The binder in this design run, a nanobody, covers a patch where helices meet strands on an antibiotic biosynthesis monooxygenase from Propionibacteriaceae. All the structures and binding effects described here come from computation, not measurement.

Target sequence, possibly one domain of the protein: MYFIVVKFQTKPEWTDRWLGLVDDFTRATRAEPGNLWFEWSRSVENPHEFVLVEAFTDDGAAPHVQSEHFQKAMKDLPQALASTPKIVSRQVEGEGWGEMGEMQVEPTPGG

Starting nanobody: EVQLVESGGGLVQAGGSLRLSCVASGITGPLVDNAWYRQPPGNERDWVATIAGGLTKYADSVKGRFTVSRDNAKNTLYLQMNSLEPEDTATYYCWDVFLQIWGQGTLVTVSS

Predicted complex (target, then binder):
Amino acid sequence: MYFIVVKFQTKPEWTDRWLGLVDDFTRATRAEPGNLWFEWSRSVENPHEFVLVEAFTDDGAAPHVQSEHFQKAMKDLPQALASTPKIVSRQVEGEGWGEMGEMQVEPTPGG
Amino acid sequence: EVQLVESGGGLVQAGGSLRLSCVASGITGPLVDNAWYRQPPGNERDWVATIAGGLTKYADSVKGRFTVSRDNAKNTLYLQMNSLEPEDTATYYCWDVFLQIWGQGTLVTVSS
């Protein structure tokens, strides 16, 4: 799989609107057969930073980049950004998350 | 071993043209999201052009003069450089976004 992390620096006036701006892009990407996950987090350390953790099957990267929703995002998202996003991407074996056994936690009953 | 190897650099007079090539080897599948960067002597590496799917983008300093393209049958990225200026003198590098690898670079020198 391709395992990818992207950091986005939003303009201050766009920070609270960012998730609305990316909602269509997010939903369309998650609908791709080759998308394994596509998950947004807001940074605790940097108030105008969003972190995207995503993964694609080995044959899923090309359809993603060729999609209309990707092309539209490349056109629409820069207006909200303070700088070019930073990315780390690696092709790795496997397609899933493992448990961190060093920090094993018993499930909480009933939540 | 996955590698990107640039070629086609050299000495050219201002107003001239060069075509750079970047050949990918050891990859499993097509080139998907690629870019050209350049490093002028004594300076940082600057973005030049990107090709991603059908999308192409260019730095303002090269728009209308440079064209990025890709031949996936040959796993080769191209940069056609026209109307070259002395400011285009740099080592040119190709970059693969998904593999996060650089080529070794090819030197372009534009004389006035």
């Amino acid at each position: 799989m391709y395992f990818i992390v992207v950091k986005f620096q939003t303009k201050p006036e766009w920070t609270d609107r960012w998730l609305g701006l990316v909602d269509d892009f997010t939903r369309a990407t998650r609908a791709e057969p080759g998308n394994l996950w596509f998950e947004w987090s807001r940074s605790v350390e940097n108030p105008h930073e969003f972190v995207l953790v995503e993964a694609f099957t080995d044959d899923g990267a090309a359809p993603h980049v060729q999609s209309e929703h990707f092309q539209k995002a490349m056109k629409d998202l820069p207006q909200a950004l303070a700088s070019t996003p930073k990315i780390v991407s690696r092709q790795v074996e496997g397609e899933g998350w493992g448990e961190m056994g060093e920090m094993q936690v018993e499930p909480t009953p009933g939540g | 071993e996955v590698q990107l190897v640039e070629s086609g650099g050299g000495l050219v007079q201002a107003g001239g043209s060069l075509r750079l090539s970047c050949v990918a080897s050891g990859i499993t599948g097509p080139l998907v999201d690629n870019a050209w960067y350049r490093q002028p002597p004594g300076n940082e590496r600057d973005w030049v052009a990107t090709i991603a799917g059908g999308l192409t983008k260019y730095a303002d300093s090269v728009k209308g003069r440079f064209t990025v393209s890709r031949d996936n049958a040959k796993n080769t990225l191209y940069l056609q450089m026209n109307s070259l200026e002395p400011e285009d003198t740099a080592t040119y590098y190709c970059w693969d976004v998904f593999l996060q690898i650089w080529g070794q670079g090819t030197l372009v020198t534009v004389s006035s």

The helical side of the patch includes the target's Ala61, Ala62, Val65, Gln66, Phe70, Gln71 and Met74. The strands contribute Tyr2, Ile4 and Ile87 through Gln91. Numbering is sequential along each chain, with no antibody scheme applied. Each round makes swaps in the nanobody's binding loops (CDR1, CDR2 and CDR3) and is compared with the parent, the best design so far.

## Round 1: positions 32 and 54

Q: The binder's Val32, in CDR1, rests against target Ala62 and Val65, while Gly54, in CDR2, grazes target Gln71. Are valine 32 to isoleucine and glycine 54 to aspartate together predicted to gain affinity?

A: Yes, predicted affinity improves, and this becomes the parent. Ile32 keeps valine's contacts and also reaches Ala61, while Asp54 still only grazes Gln71. The extra carbon plausibly covers more of the nonpolar helix face, though this round alone cannot separate the swaps.

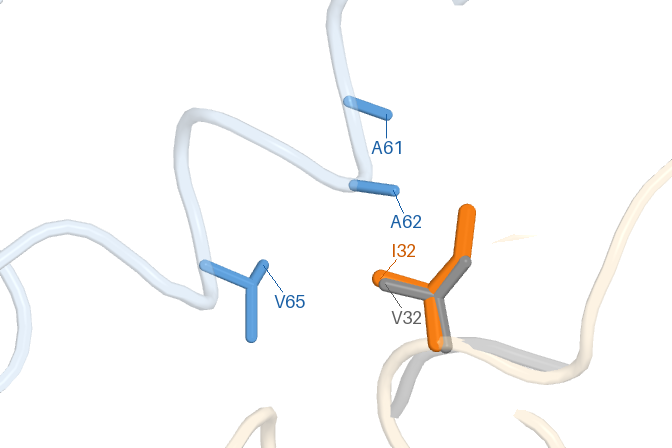
Valine 32 to isoleucine beside target Ala61, Ala62 and Val65, with the old side chain gray, the new one orange and target residues blue. The close-ups each come from a single predicted structure, whose polar contacts are dashed; the description keeps to bonds found in a majority of the models.

## Round 2: positions 98 and 100

Q: In CDR3, Phe98 lies against target Tyr2, Ile4, Ala61 and Val65, and makes a backbone hydrogen bond to Ser89. Gln100 touches target Val88 and Ser89. Do phenylalanine 98 to lysine and glutamine 100 to methionine raise, lower or preserve predicted binding?

A: They lower it sharply, and the parent stays. The binder can no longer be placed reliably. Lysine's charge in nonpolar surroundings is a likely cause, but methionine may contribute.

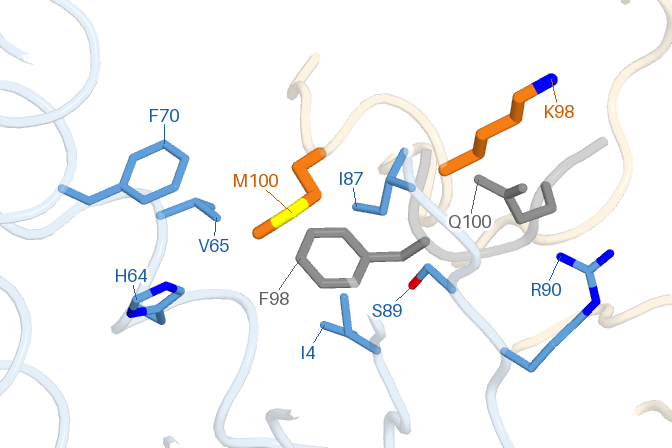
Phenylalanine 98 to lysine and glutamine 100 to methionine, with target Ile4, Val65, Ile87 and Ser89.

## Round 3: positions 32 and 53

Q: Ile32 covers target Ala61, Ala62 and Val65, and CDR2's Gly53 skims target Val65 and Gln66. Is predicted binding lower or higher after isoleucine 32 to phenylalanine and glycine 53 to histidine?

A: Much lower, so neither is kept. No dependable binding position emerges. Both swaps add rings beside the same helix, and either could crowd it.

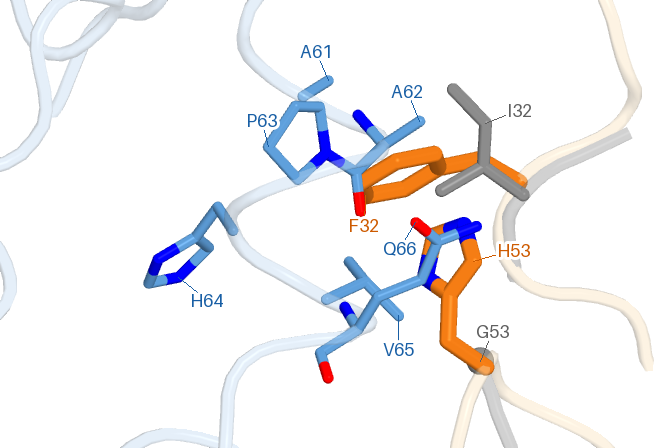
Isoleucine 32 to phenylalanine and glycine 53 to histidine, overlaid on the parent's pose near target Ala61 through Gln66.

## Round 4: position 29

Q: Gly29, in CDR1, has no lasting contact with the target. Please excuse the basic question, but what does glycine 29 to histidine do to predicted affinity?

A: It leaves it about the same, and the parent stays. His29 leans on target Tyr2 and hydrogen bonds to it. Ile32 gains target Gln66, Asp33 gains Val65, and Ala52 makes a backbone hydrogen bond to Gln71. However, Ile32 loses target Ala61, Val97 loses Ile87 and Gln100 loses Val88. The gains and losses appear to cancel.

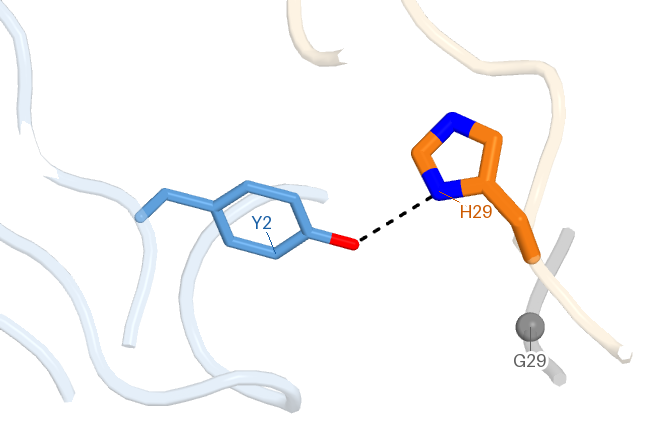
Glycine 29 to histidine beside target Tyr2.

## Round 5: position 54

Q: Asp54 sits at the fringe of target Gln71. Could aspartate 54 to glycine cost the binder some of its predicted grip?

A: No, the grip stays much as before, and the parent retains aspartate. Glycine grazes Gln71 too. Since this undoes half of round 1, that earlier gain most likely belongs to Ile32.

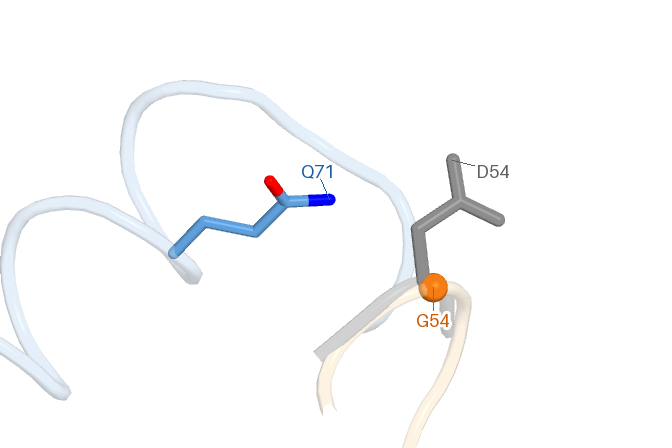
Aspartate 54 to glycine beside target Gln71.

## Round 6: position 98

Q: Phe98 spans target Tyr2, Ile4, Ala61 and Val65, with its backbone bonded to Ser89. Is phenylalanine 98 to leucine a predicted gain-of-affinity swap?

A: Yes, predicted affinity improves, and Leu98 joins the parent. It keeps Tyr2 and the Ser89 hydrogen bond but gives up the other contacts, while Gln100 picks up target Arg90. The contacts do not readily explain the gain. Perhaps a smaller hydrophobic side chain lets the loop settle more comfortably.

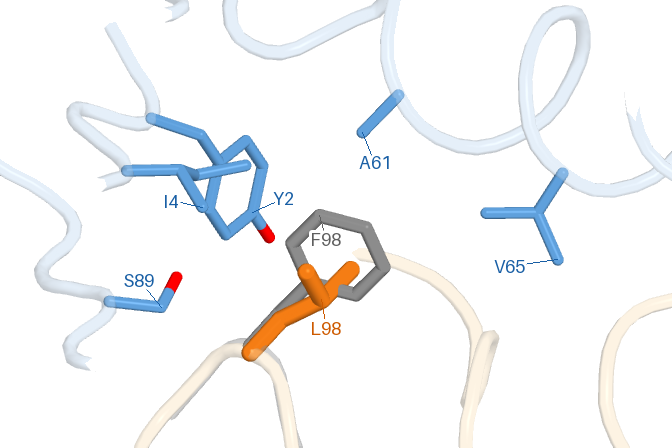
Phenylalanine 98 to leucine among target Tyr2, Ile4, Ala61, Val65 and Ser89.

## Round 7: position 54

Q: Asp54 still makes only glancing contact with target Gln71. Does aspartate 54 to tyrosine raise, lower or preserve predicted binding?

A: It raises it, and Tyr54 is carried forward. The tyrosine lies against target Gln66, although Gln100 lets go of Arg90. A broad ring probably offers the glutamine a surface that neither aspartate nor glycine can.

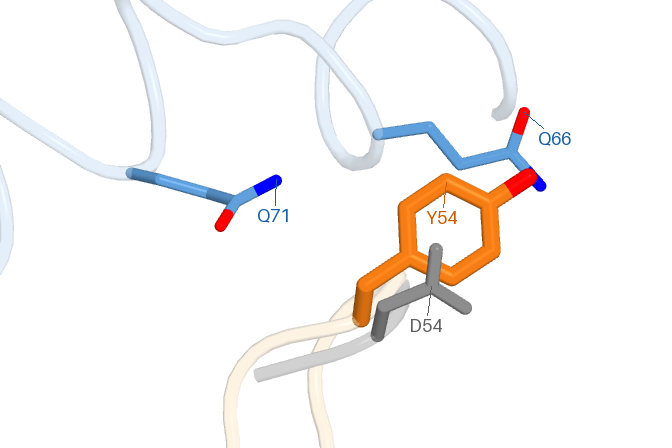
Aspartate 54 to tyrosine near target Gln66 and Gln71.

## Round 8: position 55

Q: Leu55, in CDR2, nestles against target Met74. Is predicted binding lower or higher after leucine 55 to proline?

A: Far lower, and leucine stays. Pro55 loses Met74 and merely brushes Gln71. Tyr54 trades its Gln66 contact for a backbone hydrogen bond to Gln71, and Gln100 regains Arg90. Proline likely removes a useful hydrophobic contact while reshaping the loop.

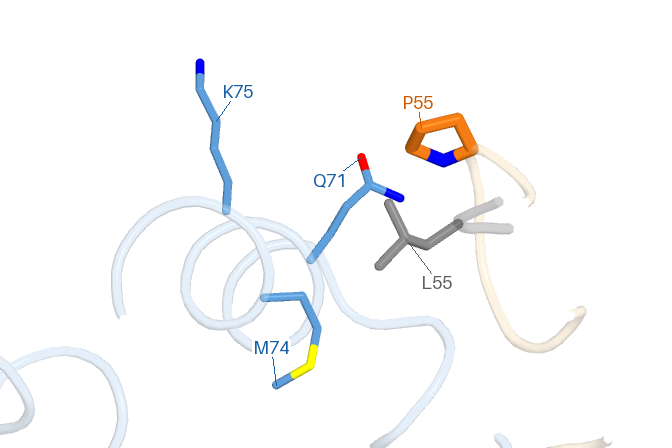
Leucine 55 to proline near target Gln71, Met74 and Lys75.

## Round 9: positions 52 and 99

Q: CDR2's Ala52 lightly touches target Val65 and Phe70, and CDR3's Leu99 skirts target Tyr2, Ser89 and Gln91. What do alanine 52 to phenylalanine and leucine 99 to tryptophan do to predicted affinity?

A: They reduce it greatly, and both are dropped. The binder's placement becomes uncertain. Either large aromatic might lack room, and the pair does not reveal which.

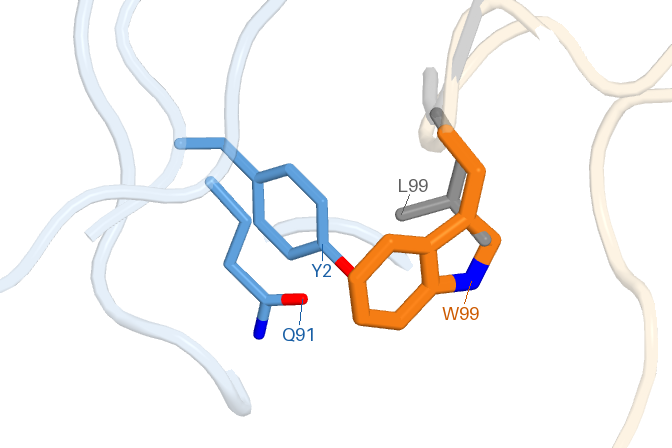
Leucine 99 to tryptophan, overlaid on the parent's pose near target Tyr2 and Gln91.

## Round 10: position 98

Q: Leu98 contacts target Tyr2 and holds the backbone hydrogen bond to Ser89. Could leucine 98 to arginine weaken the predicted grip?

A: Yes, the grip loosens badly, and the parent stands. The prediction settles on no trustworthy arrangement. As with lysine in round 2, a long, charged side chain seems ill suited to this largely nonpolar spot.

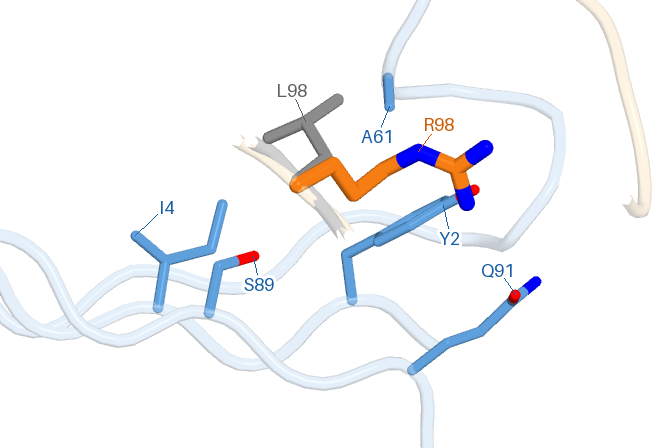
Leucine 98 to arginine, overlaid on the parent's pose near target Tyr2, Ile4, Ala61 and Ser89.

## Round 11: position 32

Q: Ile32 sits on target Ala61, Ala62 and Val65. Is isoleucine 32 to asparagine expected to gain affinity?

A: No, predicted affinity falls steeply, and isoleucine stays. The binder has no well-defined position. Asparagine's amide needs hydrogen bonding partners, which alanine and valine side chains cannot supply, so burying it here is probably costly.

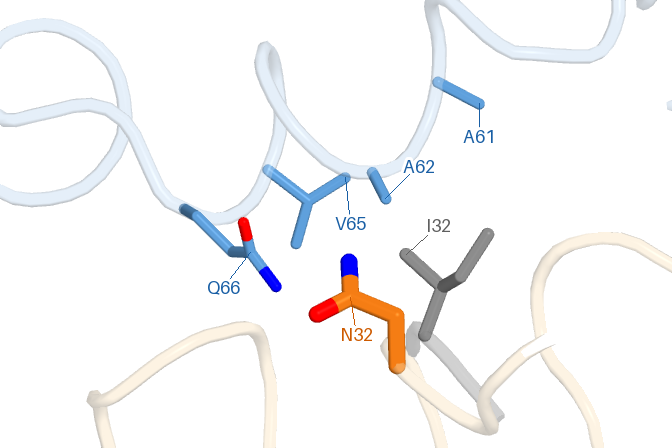
Isoleucine 32 to asparagine, overlaid on the parent's pose near target Ala61, Ala62, Val65 and Gln66.

## Round 12: position 52

Q: Ala52 just reaches target Val65 and Phe70. Does alanine 52 to valine raise, lower or preserve predicted binding?

A: It lowers it markedly, so alanine remains. The modelled complex becomes unreliable. Valine matches these nonpolar neighbours chemically, which suggests a problem of size or loop shape. That would also fit the phenylalanine in round 9.

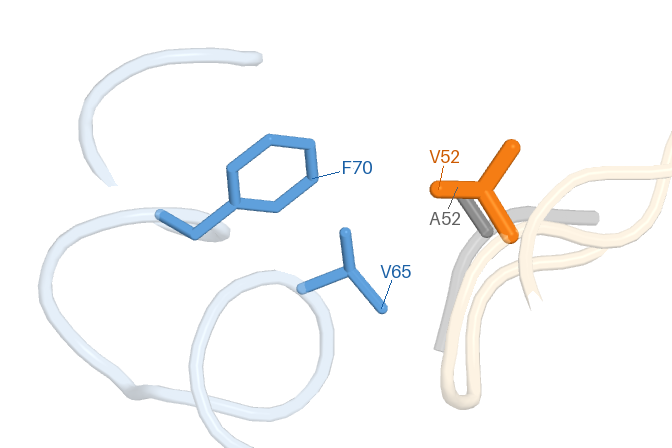
Alanine 52 to valine beside target Val65 and Phe70.

## Round 13: position 32

Q: Ile32 meets the target helix at Ala61, Ala62 and Val65. Is predicted binding lower or higher after isoleucine 32 to threonine?

A: Much lower, and the parent is unchanged. No convincing docking is found. Threonine has nearly the shape of the original valine, which did sit on this helix, so its polar hydroxyl is the likely liability.

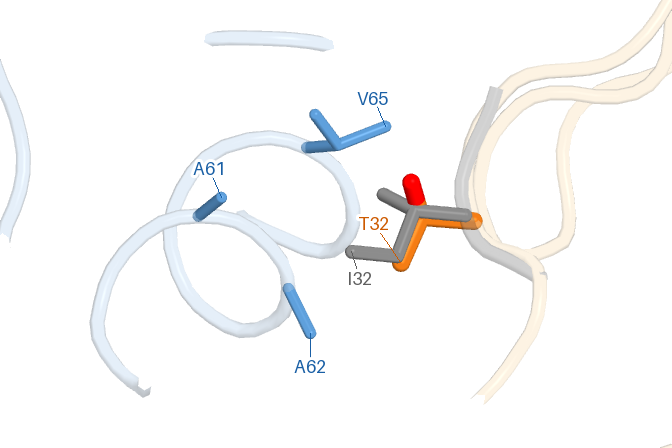
Isoleucine 32 to threonine, overlaid on the parent's pose near target Ala61, Ala62 and Val65.

## Round 14: position 98

Q: Leu98 leans on target Tyr2, its backbone bonded to Ser89. What does leucine 98 to serine do to predicted affinity?

A: It reduces it severely, and the swap is discarded. Where the binder sits is now unclear. Serine could in principle make the same backbone bond, so the loss of hydrophobic bulk probably matters.

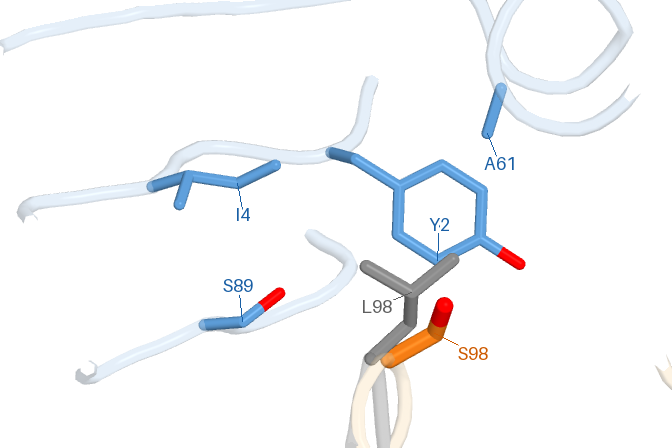
Leucine 98 to serine, overlaid on the parent's pose near target Tyr2, Ile4, Ala61 and Ser89.

## Round 15: position 53

Q: Gly53 passes close to target Val65 and Gln66. Could glycine 53 to leucine cost the binder some of its predicted grip?

A: Yes, a great deal, and glycine stays. The binder finds no secure placement. There may be no room for a side chain, or the loop may need glycine's flexible backbone. Either would also count against histidine in round 3.

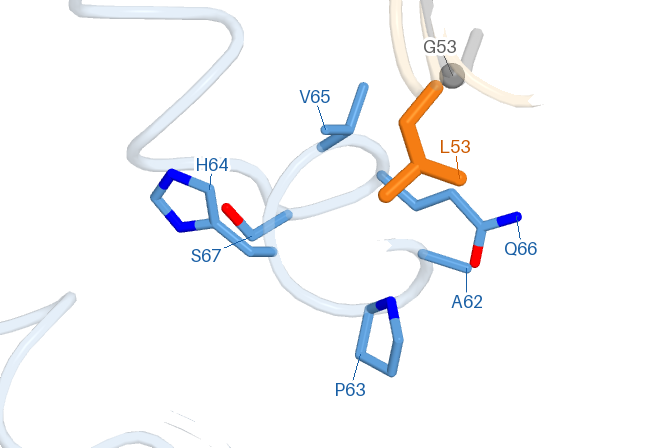
Glycine 53 to leucine, overlaid on the parent's pose near target Ala62 through Ser67.

## Round 16: position 98

Q: Leu98 touches target Tyr2 and hydrogen bonds through its backbone to Ser89. Is leucine 98 to isoleucine a predicted gain-of-affinity swap?

A: No, it cuts predicted affinity heavily, and leucine remains. No reliable complex emerges, even though the side chains are isomers. Isoleucine branches right beside the backbone, unlike leucine or phenylalanine, and that may disturb the approach to Ser89.

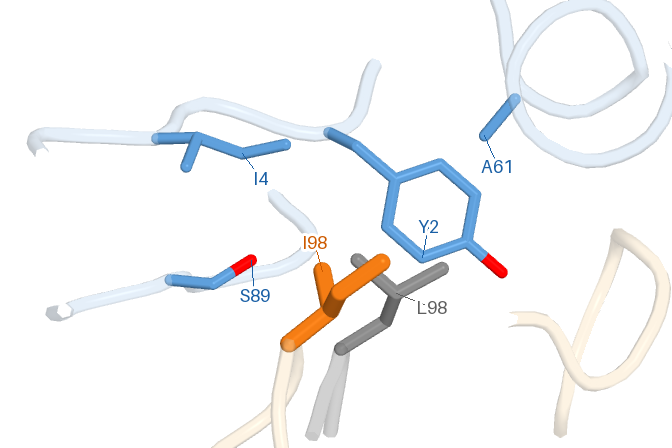
Leucine 98 to isoleucine among target Tyr2, Ile4, Ala61 and Ser89.

## Round 17: positions 98 and 99

Q: Leu98 engages target Tyr2 and Ser89, while Leu99 brushes both and Gln91. Do leucine 98 to histidine and leucine 99 to isoleucine raise, lower or preserve predicted binding?

A: They lower it drastically, and neither is kept. The binder's position is left in doubt. Histidine's polarity fits the pattern at 98, but the altered branching at 99 could also be responsible.

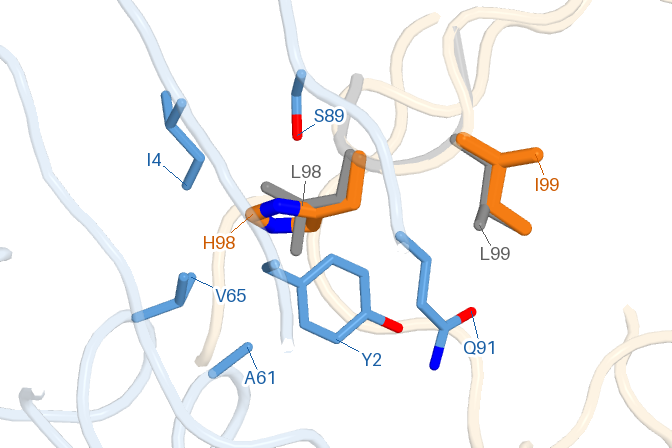
Leucine 98 to histidine and leucine 99 to isoleucine, overlaid on the parent's pose near target Tyr2, Ile4, Ser89 and Gln91.

## Round 18: position 99

Q: Leu99 lies at the margin of target Tyr2, Ser89 and Gln91. Is predicted binding lower or higher after leucine 99 to tyrosine?

A: Far lower, and the parent stands. The binder shifts position, leaving Tyr99 without lasting target contact. A large ring may not fit the original arrangement, which would also be consistent with tryptophan in round 9.

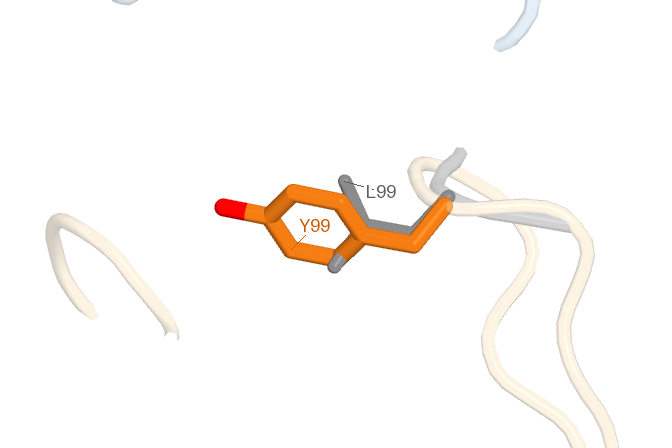
Leucine 99 to tyrosine, with the parent overlaid on the new pose and no target residue close enough to draw.

## What this target wants

The best design comes from round 7 and combines Ile32, Tyr54 and Leu98. It is predicted to bind far better than the starting nanobody, with a confidently modelled interface.

Final nanobody: EVQLVESGGGLVQAGGSLRLSCVASGITGPLIDNAWYRQPPGNERDWVATIAGYLTKYADSVKGRFTVSRDNAKNTLYLQMNSLEPEDTATYYCWDVLLQIWGQGTLVTVSS

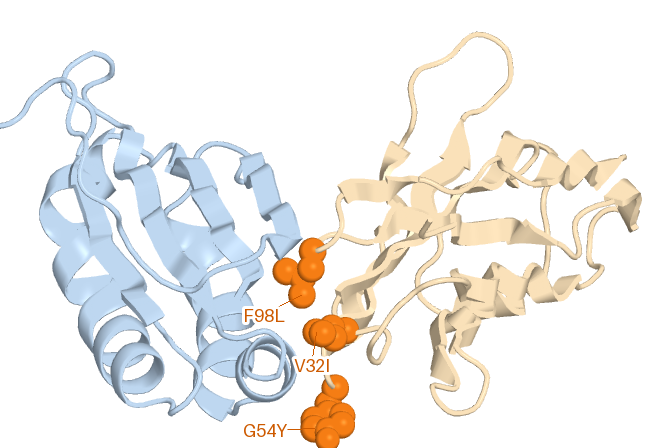
The final complex, with the target pale blue, the binder pale orange and side chains that differ from the start as orange spheres.

On the helical side, the predictions favor a medium-sized aliphatic residue at binder position 32, with isoleucine covering target Ala61, Ala62 and Val65. They also favor tyrosine at 54 against target Gln66 and leucine at 55 against Met74. The binder's Lys57, never varied, hydrogen bonds to the Met74 backbone.

On the strands, they favor leucine at binder position 98, touching target Tyr2 and making a backbone hydrogen bond to Ser89. Phenylalanine is tolerated there but does less well. Alongside it, Val97 rests on target Ile87 and Gln100 on Ser89, though neither is tested alone.

The predictions argue against polar residues at 32, against charged or polar residues or isoleucine at 98, and against proline at 55. They also favor keeping Ala52 and Gly53 small and Leu99 free of large rings. These last positions make only light contact with the target, yet every design that enlarges them is predicted to bind far worse.